Antibody variants against the immunity protein Imm3

The binder, an antibody Fv, covered a mostly helical surface of Imm3, an immunity protein from Bacillales. Acidic side chains dotted this surface, alongside aromatic and aliphatic groups and an exposed arginine.

Target sequence: MLSSYEELNQYIVEDFDEFLNEGLSISQVTEKLLVEYWRGIVNSKVEKLVIYLKIALLSIERDYLREDIKTEMINMINELESLPIKDELGSEITEQILLDIEKFKNKSEDINGLSK

Starting binder: VH: EVQLVQSGAEVKKPGSSVKVSCKASGRSRSVRNLHWVRQAPGQGLEWIGEIFTFNGKTNYNQKFKDRATLTVDKSTSTAYMELSSLRSEDTAVYYCARLVQDNFNNAYFDIWGQGTLVTVSS VL: DIQMTQSPSSVSASVGDRVTITCKASQGIGNNLAWYQQKPGKSPKLLIYAGNKLHSGVPSRFSDSGSGTDFTLTISSLQPEDFATYFCQQDVNFIITFGGGTKVEIK

Modelled complex:
Amino acid sequence: MLSSYEELNQYIVEDFDEFLNEGLSISQVTEKLLVEYWRGIVNSKVEKLVIYLKIALLSIERDYLREDIKTEMINMINELESLPIKDELGSEITEQILLDIEKFKNKSEDINGLSK
Amino acid sequence: EVQLVQSGAEVKKPGSSVKVSCKASGRSRSVRNLHWVRQAPGQGLEWIGEIFTFNGKTNYNQKFKDRATLTVDKSTSTAYMELSSLRSEDTAVYYCARLVQDNFNNAYFDIWGQGTLVTVSS
Amino acid sequence: DIQMTQSPSSVSASVGDRVTITCKASQGIGNNLAWYQQKPGKSPKLLIYAGNKLHSGVPSRFSDSGSGTDFTLTISSLQPEDFATYFCQQDVNFIITFGGGTKVEIK
């Protein structure tokens, strides 16, 4: 449970950096990450949120946000109350995710103004 | 680079269980999706199931779902396959293998463990 | 589940021969096909993935053609190290199935 969340985040960060070092664009890195992890999370809305949120934040740190990722994040945020985040991950991790969602909301608007 | 190193050969009696280990060394975090495949003597390859190291979720071949259990120990980068209620037709070499997907969802095994012979006899 | 039918089950051939091995899927699998080589007592070794891409270090005498349901592995000029068993594999809908294998033997 806790180790599953921390492990997923750690895998995503490591892969993101590795694929960038291989010369892939952020868009290509995003695509490859979705392919690499989708098979194992396809029926988990909570794990889908975790993956998309982490990819979005890593992209935003580099002044980029792919439009499909932004759209999916907005959809999941609009349904956030229906997601069993606390039941699956516990209260402490849920608070971290909520803080990261606020970070996404605040920073994603800046990217849309610059990414053109 | 990644290597997959499996536990040694085992001899088991019918009705017992076996637990085979598969340790990832080197860039072990690149093993995100680990599969187990077996090969009976003189036979083809048979898929047992898969486990995702980052969340522990599993997907089993229906043939094995009631007898096989796949687990991972993230602290040691070691995966395990346990097969219960053994019978003589379970005699096989058991392989672990890393599955890789490309951007078009084509999947293939690029790295295989050395195999573990499990012999079931009375 | 998608069944993979390989033929022939064995072939006797000489060094220098052109060898073809076919793999037929019971349903369309696009290009989601891989080929493996296995020598006695050894683990399988990846040859070709995504229906036509050579894995690193695999000689160019190995090639694949086809898509959908019918695939052919070709060894254009058989070498002594190519005597082995060959398997195809698909992974559509997260269920992995292998072909029954084709043993390539010295004539």

All structures and binding changes here were computed, and none was measured. Binder residues carry H: or L: for the heavy or light chain, target residues have no prefix, and numbering is sequential along each chain. Each design was built on the running best, initially the starting binder.

The first design, H:R29S, replaced a CDR-H1 arginine that lay against Y11 and E14, with a salt bridge to E14 and a hydrogen bond to Q10. The swap was predicted to impair binding. The complex could not be placed reliably, but serine presumably lacked the reach and charge to engage that acidic stretch.

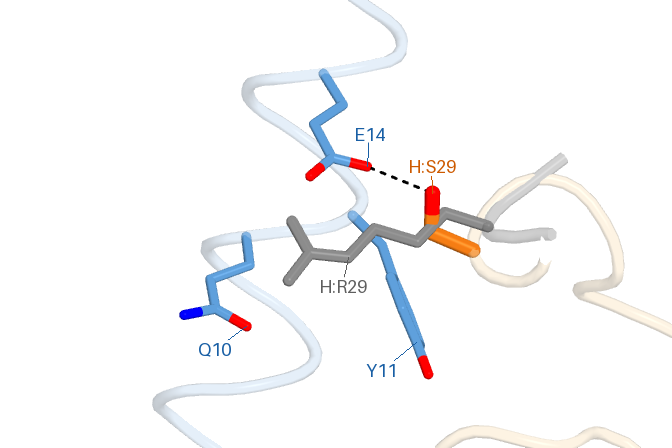
H:R29S beside Q10, Y11 and E14, with the old side chain gray, the new one orange and target residues blue. Each close-up shows one of several predicted models, with close polar atoms joined by dashes; the discussion ignores those that don't recur across predictions.

H:N103S shortened a CDR-H3 residue that only grazed E31, K32 and V35. Predicted binding was about the same, and the swap was not kept. Serine still brushed E31 and V35, suggesting that neither side chain contributed much.

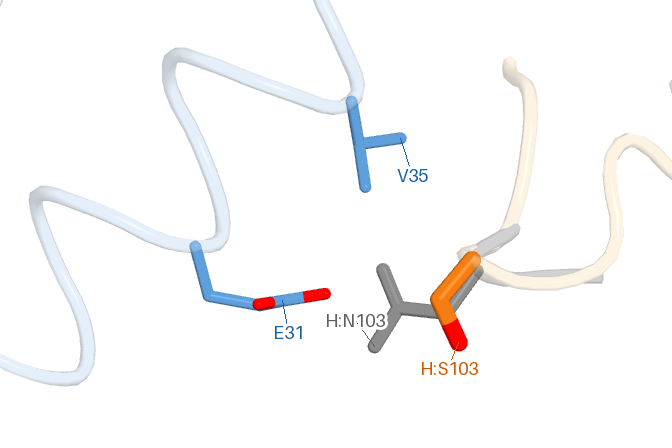
H:N103S near E31 and V35, with the old binder superimposed on the new pose.

H:D102Y in CDR-H3 came with L:I95R in CDR-L3, replacing residues in marginal contact with V35 and R39, respectively. The pair was predicted to improve binding and became the running best. The tyrosine remained peripheral and the arginine found no stable partner, but H:F104 settled against L34, V35 and W38. That hydrophobic contact may have outweighed the loss of H:R32 packing against D15 and of a hydrogen bond from the L:F94 backbone to R39. Neither swap could be credited alone.

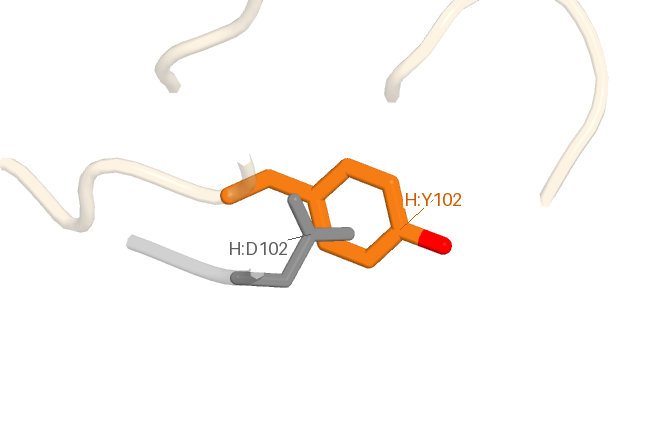
H:D102Y, with no target residue near enough to draw.

H:E50R reversed a CDR-H2 charge that paired with R39, while H:L99Q replaced a CDR-H3 leucine resting against the same arginine. This design was expected to be a far weaker binder. It had no reliable pose. Repulsion between the two arginines was a likely cause, although losing the leucine may also have mattered.

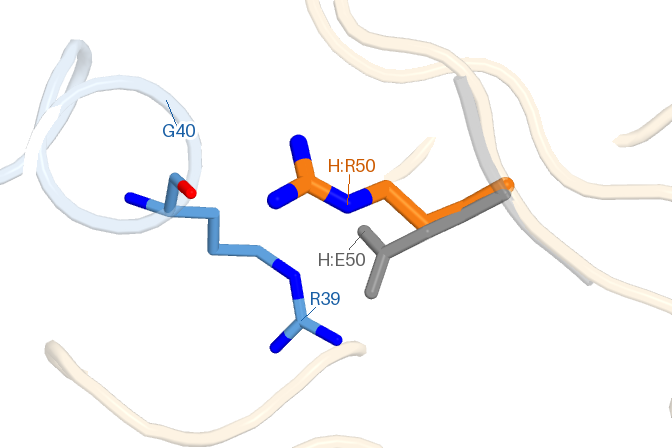
H:E50R with R39 and G40, the variant superimposed on the earlier design's pose.

H:R29K exchanged one basic residue for another, where the arginine now formed salt bridges with E14, D15 and E18. The design was essentially level by the score, so arginine stayed. Lysine kept the E14 bridge and leaned on Y11, while H:N55 lost its packing against E47. Set beside the serine result, this suggested that a long, positive side chain mattered more than its exact partners.

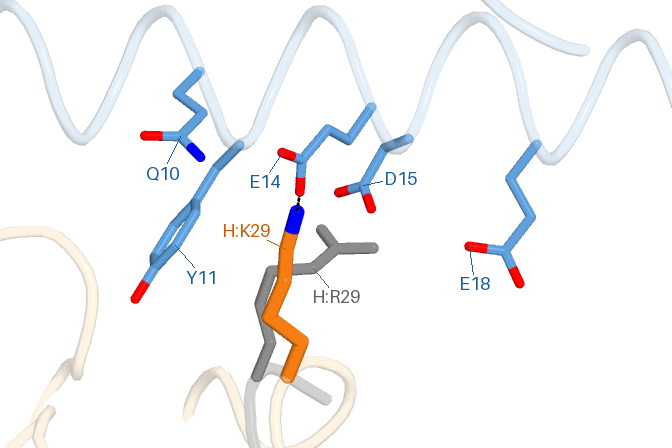
H:R29K among Q10, Y11, E14, D15 and E18.

H:N33S trimmed a CDR-H1 asparagine that scarcely reached R39. It was predicted to strengthen binding greatly and was carried forward. Serine made equally little contact, so the contacts did not explain the gain.

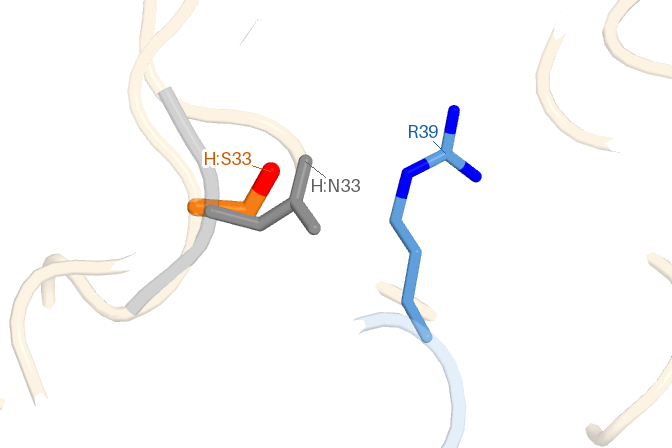
H:N33S next to R39.

H:F54Y added a hydroxyl to a CDR-H2 ring lying against Y11, Y37, G40 and I41, and H:F104L replaced the ring covering L34, V35 and W38. The result was inferior to the running best by the score. Tyrosine touched L8, Y11 and Y37 and hydrogen-bonded to E47, but left G40 and I41, and H:N55 lost its bond to the G40 backbone. Leucine no longer reached L34. Lost packing at either site could have outweighed the new hydrogen bond.

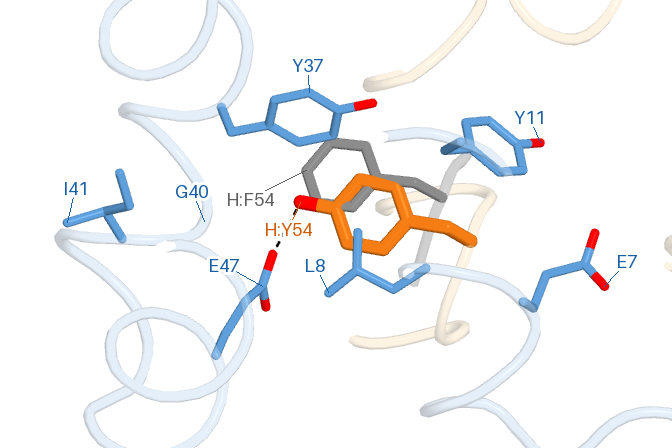
H:F54Y with nearby residues including L8, Y11, Y37, G40 and E47.

H:N103D altered the residue skimming V35, and L:F94S removed a CDR-L3 ring that sat against W38, R39 and V42. Together they were predicted to weaken binding. Aspartate stayed at the margin, while serine retained only a glancing contact with R39. The missing aromatic surface was the likelier cause, though extra negative charge near an acidic target may have contributed.

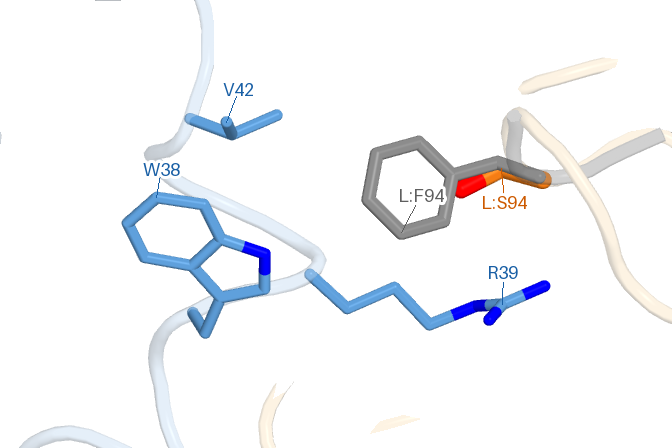
L:F94S facing W38, R39 and V42.

H:F52Y modified a CDR-H2 ring over R39 and G40, while L:D91K replaced a CDR-L3 aspartate salt-bridged to R39. A far weaker binder was expected from this pair. No dependable pose emerged, but the design had again put a positive charge where R39 had an acidic partner, which was probably unfavorable.

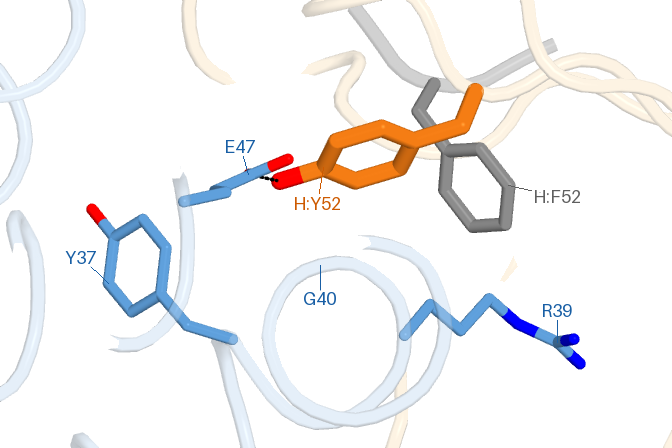
H:F52Y near Y37, R39, G40 and E47.

H:F52H and L:D91A changed the same ring over R39 and G40 and the same acidic partner of R39. They were predicted to impair binding severely. Histidine preserved the packing and hydrogen-bonded to the R39 backbone, whereas alanine gave up the salt bridge. Other new contacts with R39 and Y11 apparently did not compensate, which pointed to the missing acid without isolating it.

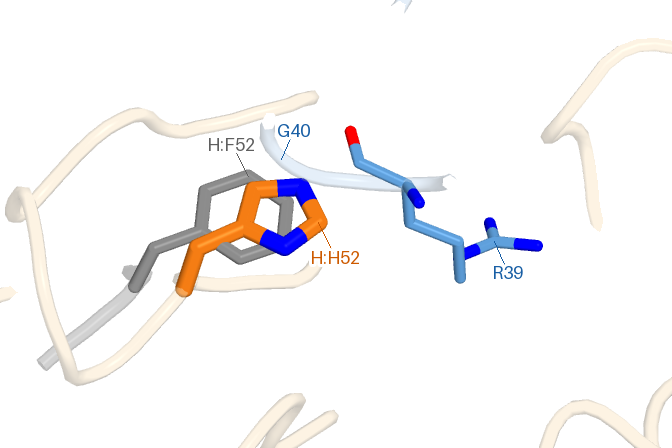
H:F52H beside R39 and G40.

H:F54D put an aspartate in place of the ring contacting Y11, Y37, G40 and I41. By the score, this design was far inferior. Its placement was uncertain, but a short, charged group would probably lose the packing and be costly to bury on this largely nonpolar patch.

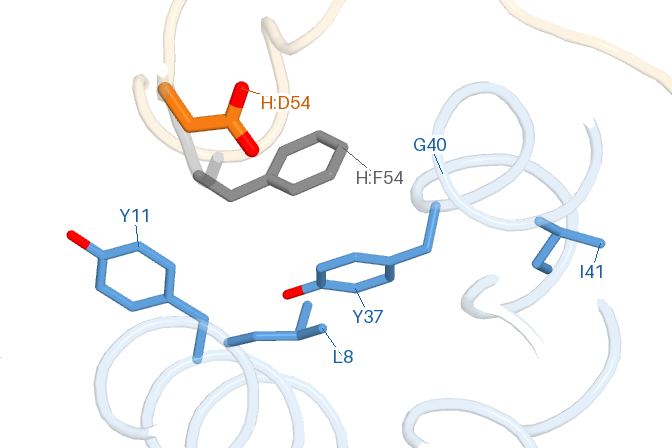
H:F54D with L8, Y11, Y37, G40 and I41.

H:F52I and H:F54M replaced both CDR-H2 rings, the first lying on R39 and G40 and the second on Y11, Y37, G40 and I41. This design was expected to be a stronger binder and became the running best. Isoleucine met R39 and N43, while methionine lay along S4, E7, L8 and Y11. H:R29 gained a hydrogen bond to the Y11 backbone, H:R32 gained one to Y37, and H:S33 closed against R39. Some contacts went, including the salt bridge from H:K57 to E47. The two nonaromatic, still hydrophobic side chains may together have let CDR-H1 sit more snugly.

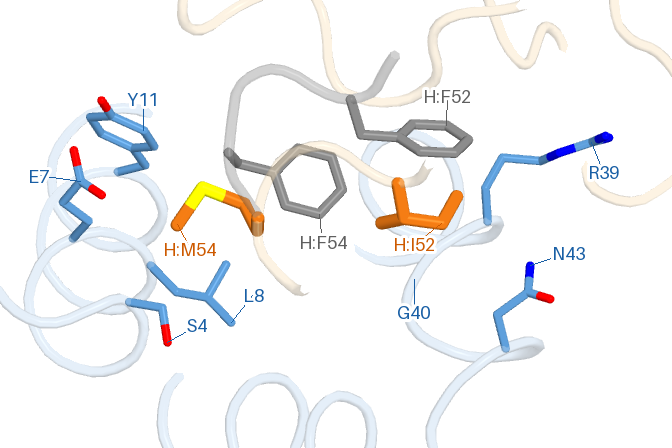
H:F52I and H:F54M with S4, E7, L8, Y11, R39, G40 and N43.

H:R32W replaced a CDR-H1 arginine that bridged D15 and E36, lay against E36 and Y37, and hydrogen-bonded to Y37. This single swap was predicted to weaken binding sharply. There was no trustworthy pose to inspect, but tryptophan could not have supplied the salt bridges, and its bulk may have fitted poorly.

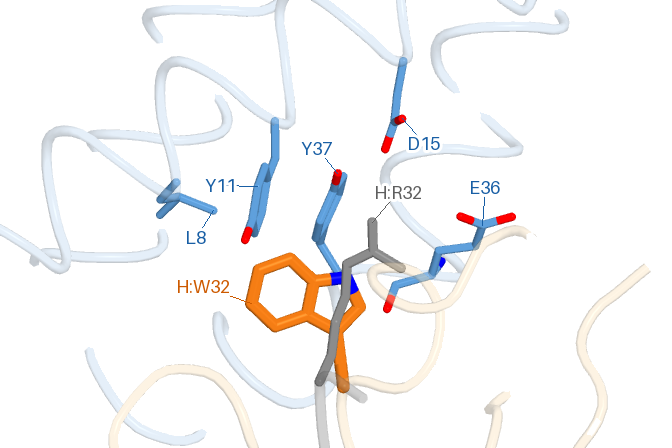
H:R32W among L8, Y11, D15, E36 and Y37.

H:R29F removed the arginine engaging Y11, E14 and D15, and L:D91Q neutralized the aspartate paired with R39. The combination was far inferior by the score. Phenylalanine found no lasting contact, and glutamine held R39 through a hydrogen bond instead of a salt bridge. Neighboring CDR-H1 residues gathered on Y11, but H:R32 lost its links to D15 and Y37. Reduced charge pairing at both sites was a plausible explanation.

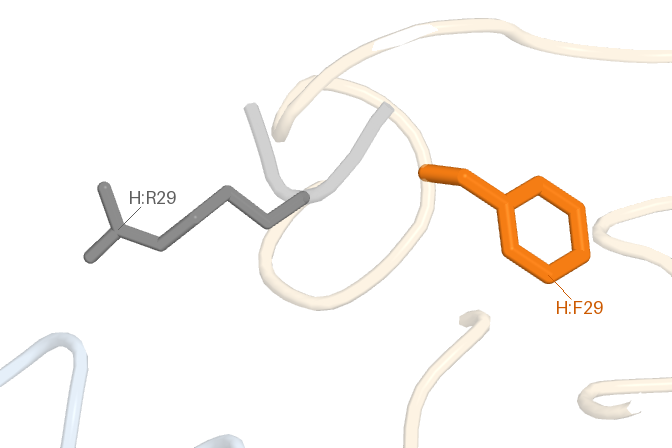
H:R29F, with the old binder superimposed on the new pose and no target residue near enough to draw.

H:I52Y put a ring back where isoleucine contacted R39 and N43. The swap was predicted to impair binding. Tyrosine lay against G40 and E47 instead and hydrogen-bonded to E47, while H:S33 lost its packing on R39 and H:M54 left S4. The larger side chain seemed to disturb its neighbors' fit.

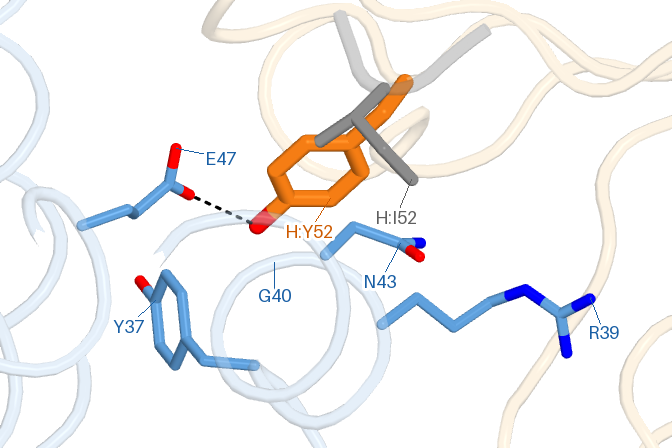
H:I52Y near Y37, R39, G40, N43 and E47.

H:E50W replaced the heavy chain's acidic partner for R39, and H:Y102L changed the tyrosine at the edge of V35. This design was expected to be a weaker binder. Tryptophan rested on N43 with the salt bridge gone, and leucine stayed peripheral. CDR-H1 also loosened its contacts with Y11 and R39. Loss of the acid was the more obvious explanation, though the swaps were not separated.

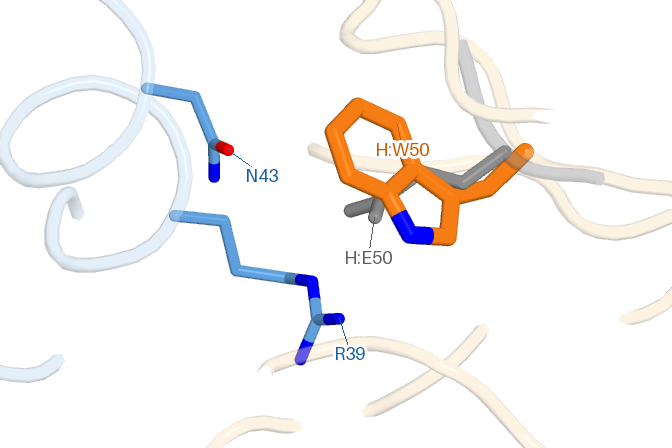
H:E50W beside R39 and N43.

H:R29Y replaced the arginine on Y11, E14 and D15, while H:N55L removed a CDR-H2 hydrogen bond to E47. The pair was predicted to weaken binding. Leucine nestled against L2, L8, G40 and E47, but tyrosine had no consistent partner, and H:R32 came away from Y37. The added hydrophobic contact probably failed to repay the lost polar interactions.

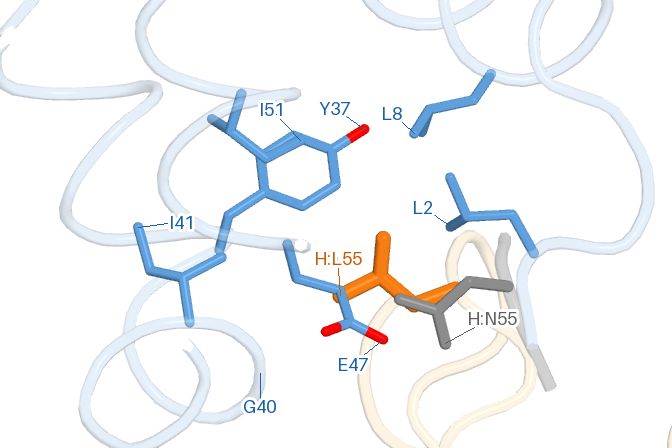
H:N55L with residues including L2, L8, G40 and E47, the old binder superimposed on the new pose.

The best design overall carried H:N33S, H:F52I, H:F54M, H:D102Y and L:I95R. It was expected to be a far stronger binder than the start, and its interface was modelled with confidence.

Final binder: VH: EVQLVQSGAEVKKPGSSVKVSCKASGRSRSVRSLHWVRQAPGQGLEWIGEIITMNGKTNYNQKFKDRATLTVDKSTSTAYMELSSLRSEDTAVYYCARLVQYNFNNAYFDIWGQGTLVTVSS VL: DIQMTQSPSSVSASVGDRVTITCKASQGIGNNLAWYQQKPGKSPKLLIYAGNKLHSGVPSRFSDSGSGTDFTLTISSLQPEDFATYFCQQDVNFRITFGGGTKVEIK

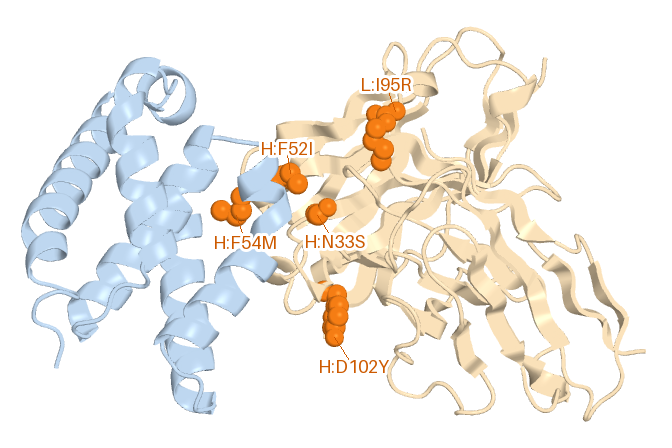
The whole final complex, with the target pale blue, the binder pale orange and side chains that differ from the start as orange spheres.

Taken together, the predictions favored a binder that answered this target's charges locally. R39 was best served by acids at H:50 and L:91, with H:L99 alongside, and every design that removed either acid fared worse, although each carried a second swap. The acidic patch of E14, D15 and E36 called for long, positive side chains: arginine at H:32, and arginine or lysine at H:29.

Around those charges, the predictions favored hydrophobic packing, with isoleucine at H:52 paired with methionine at H:54, and phenylalanines at H:104 and L:94 covering the surface around W38. Serine was strongly preferred to asparagine at H:33, and H:Y102 with L:R95 helped as a pair despite little direct contact. The changes to avoid were neutralizing or reversing the paired charges, putting an acid at H:54 or a tyrosine at H:52, and giving up established packing or salt bridges for a new hydrogen bond.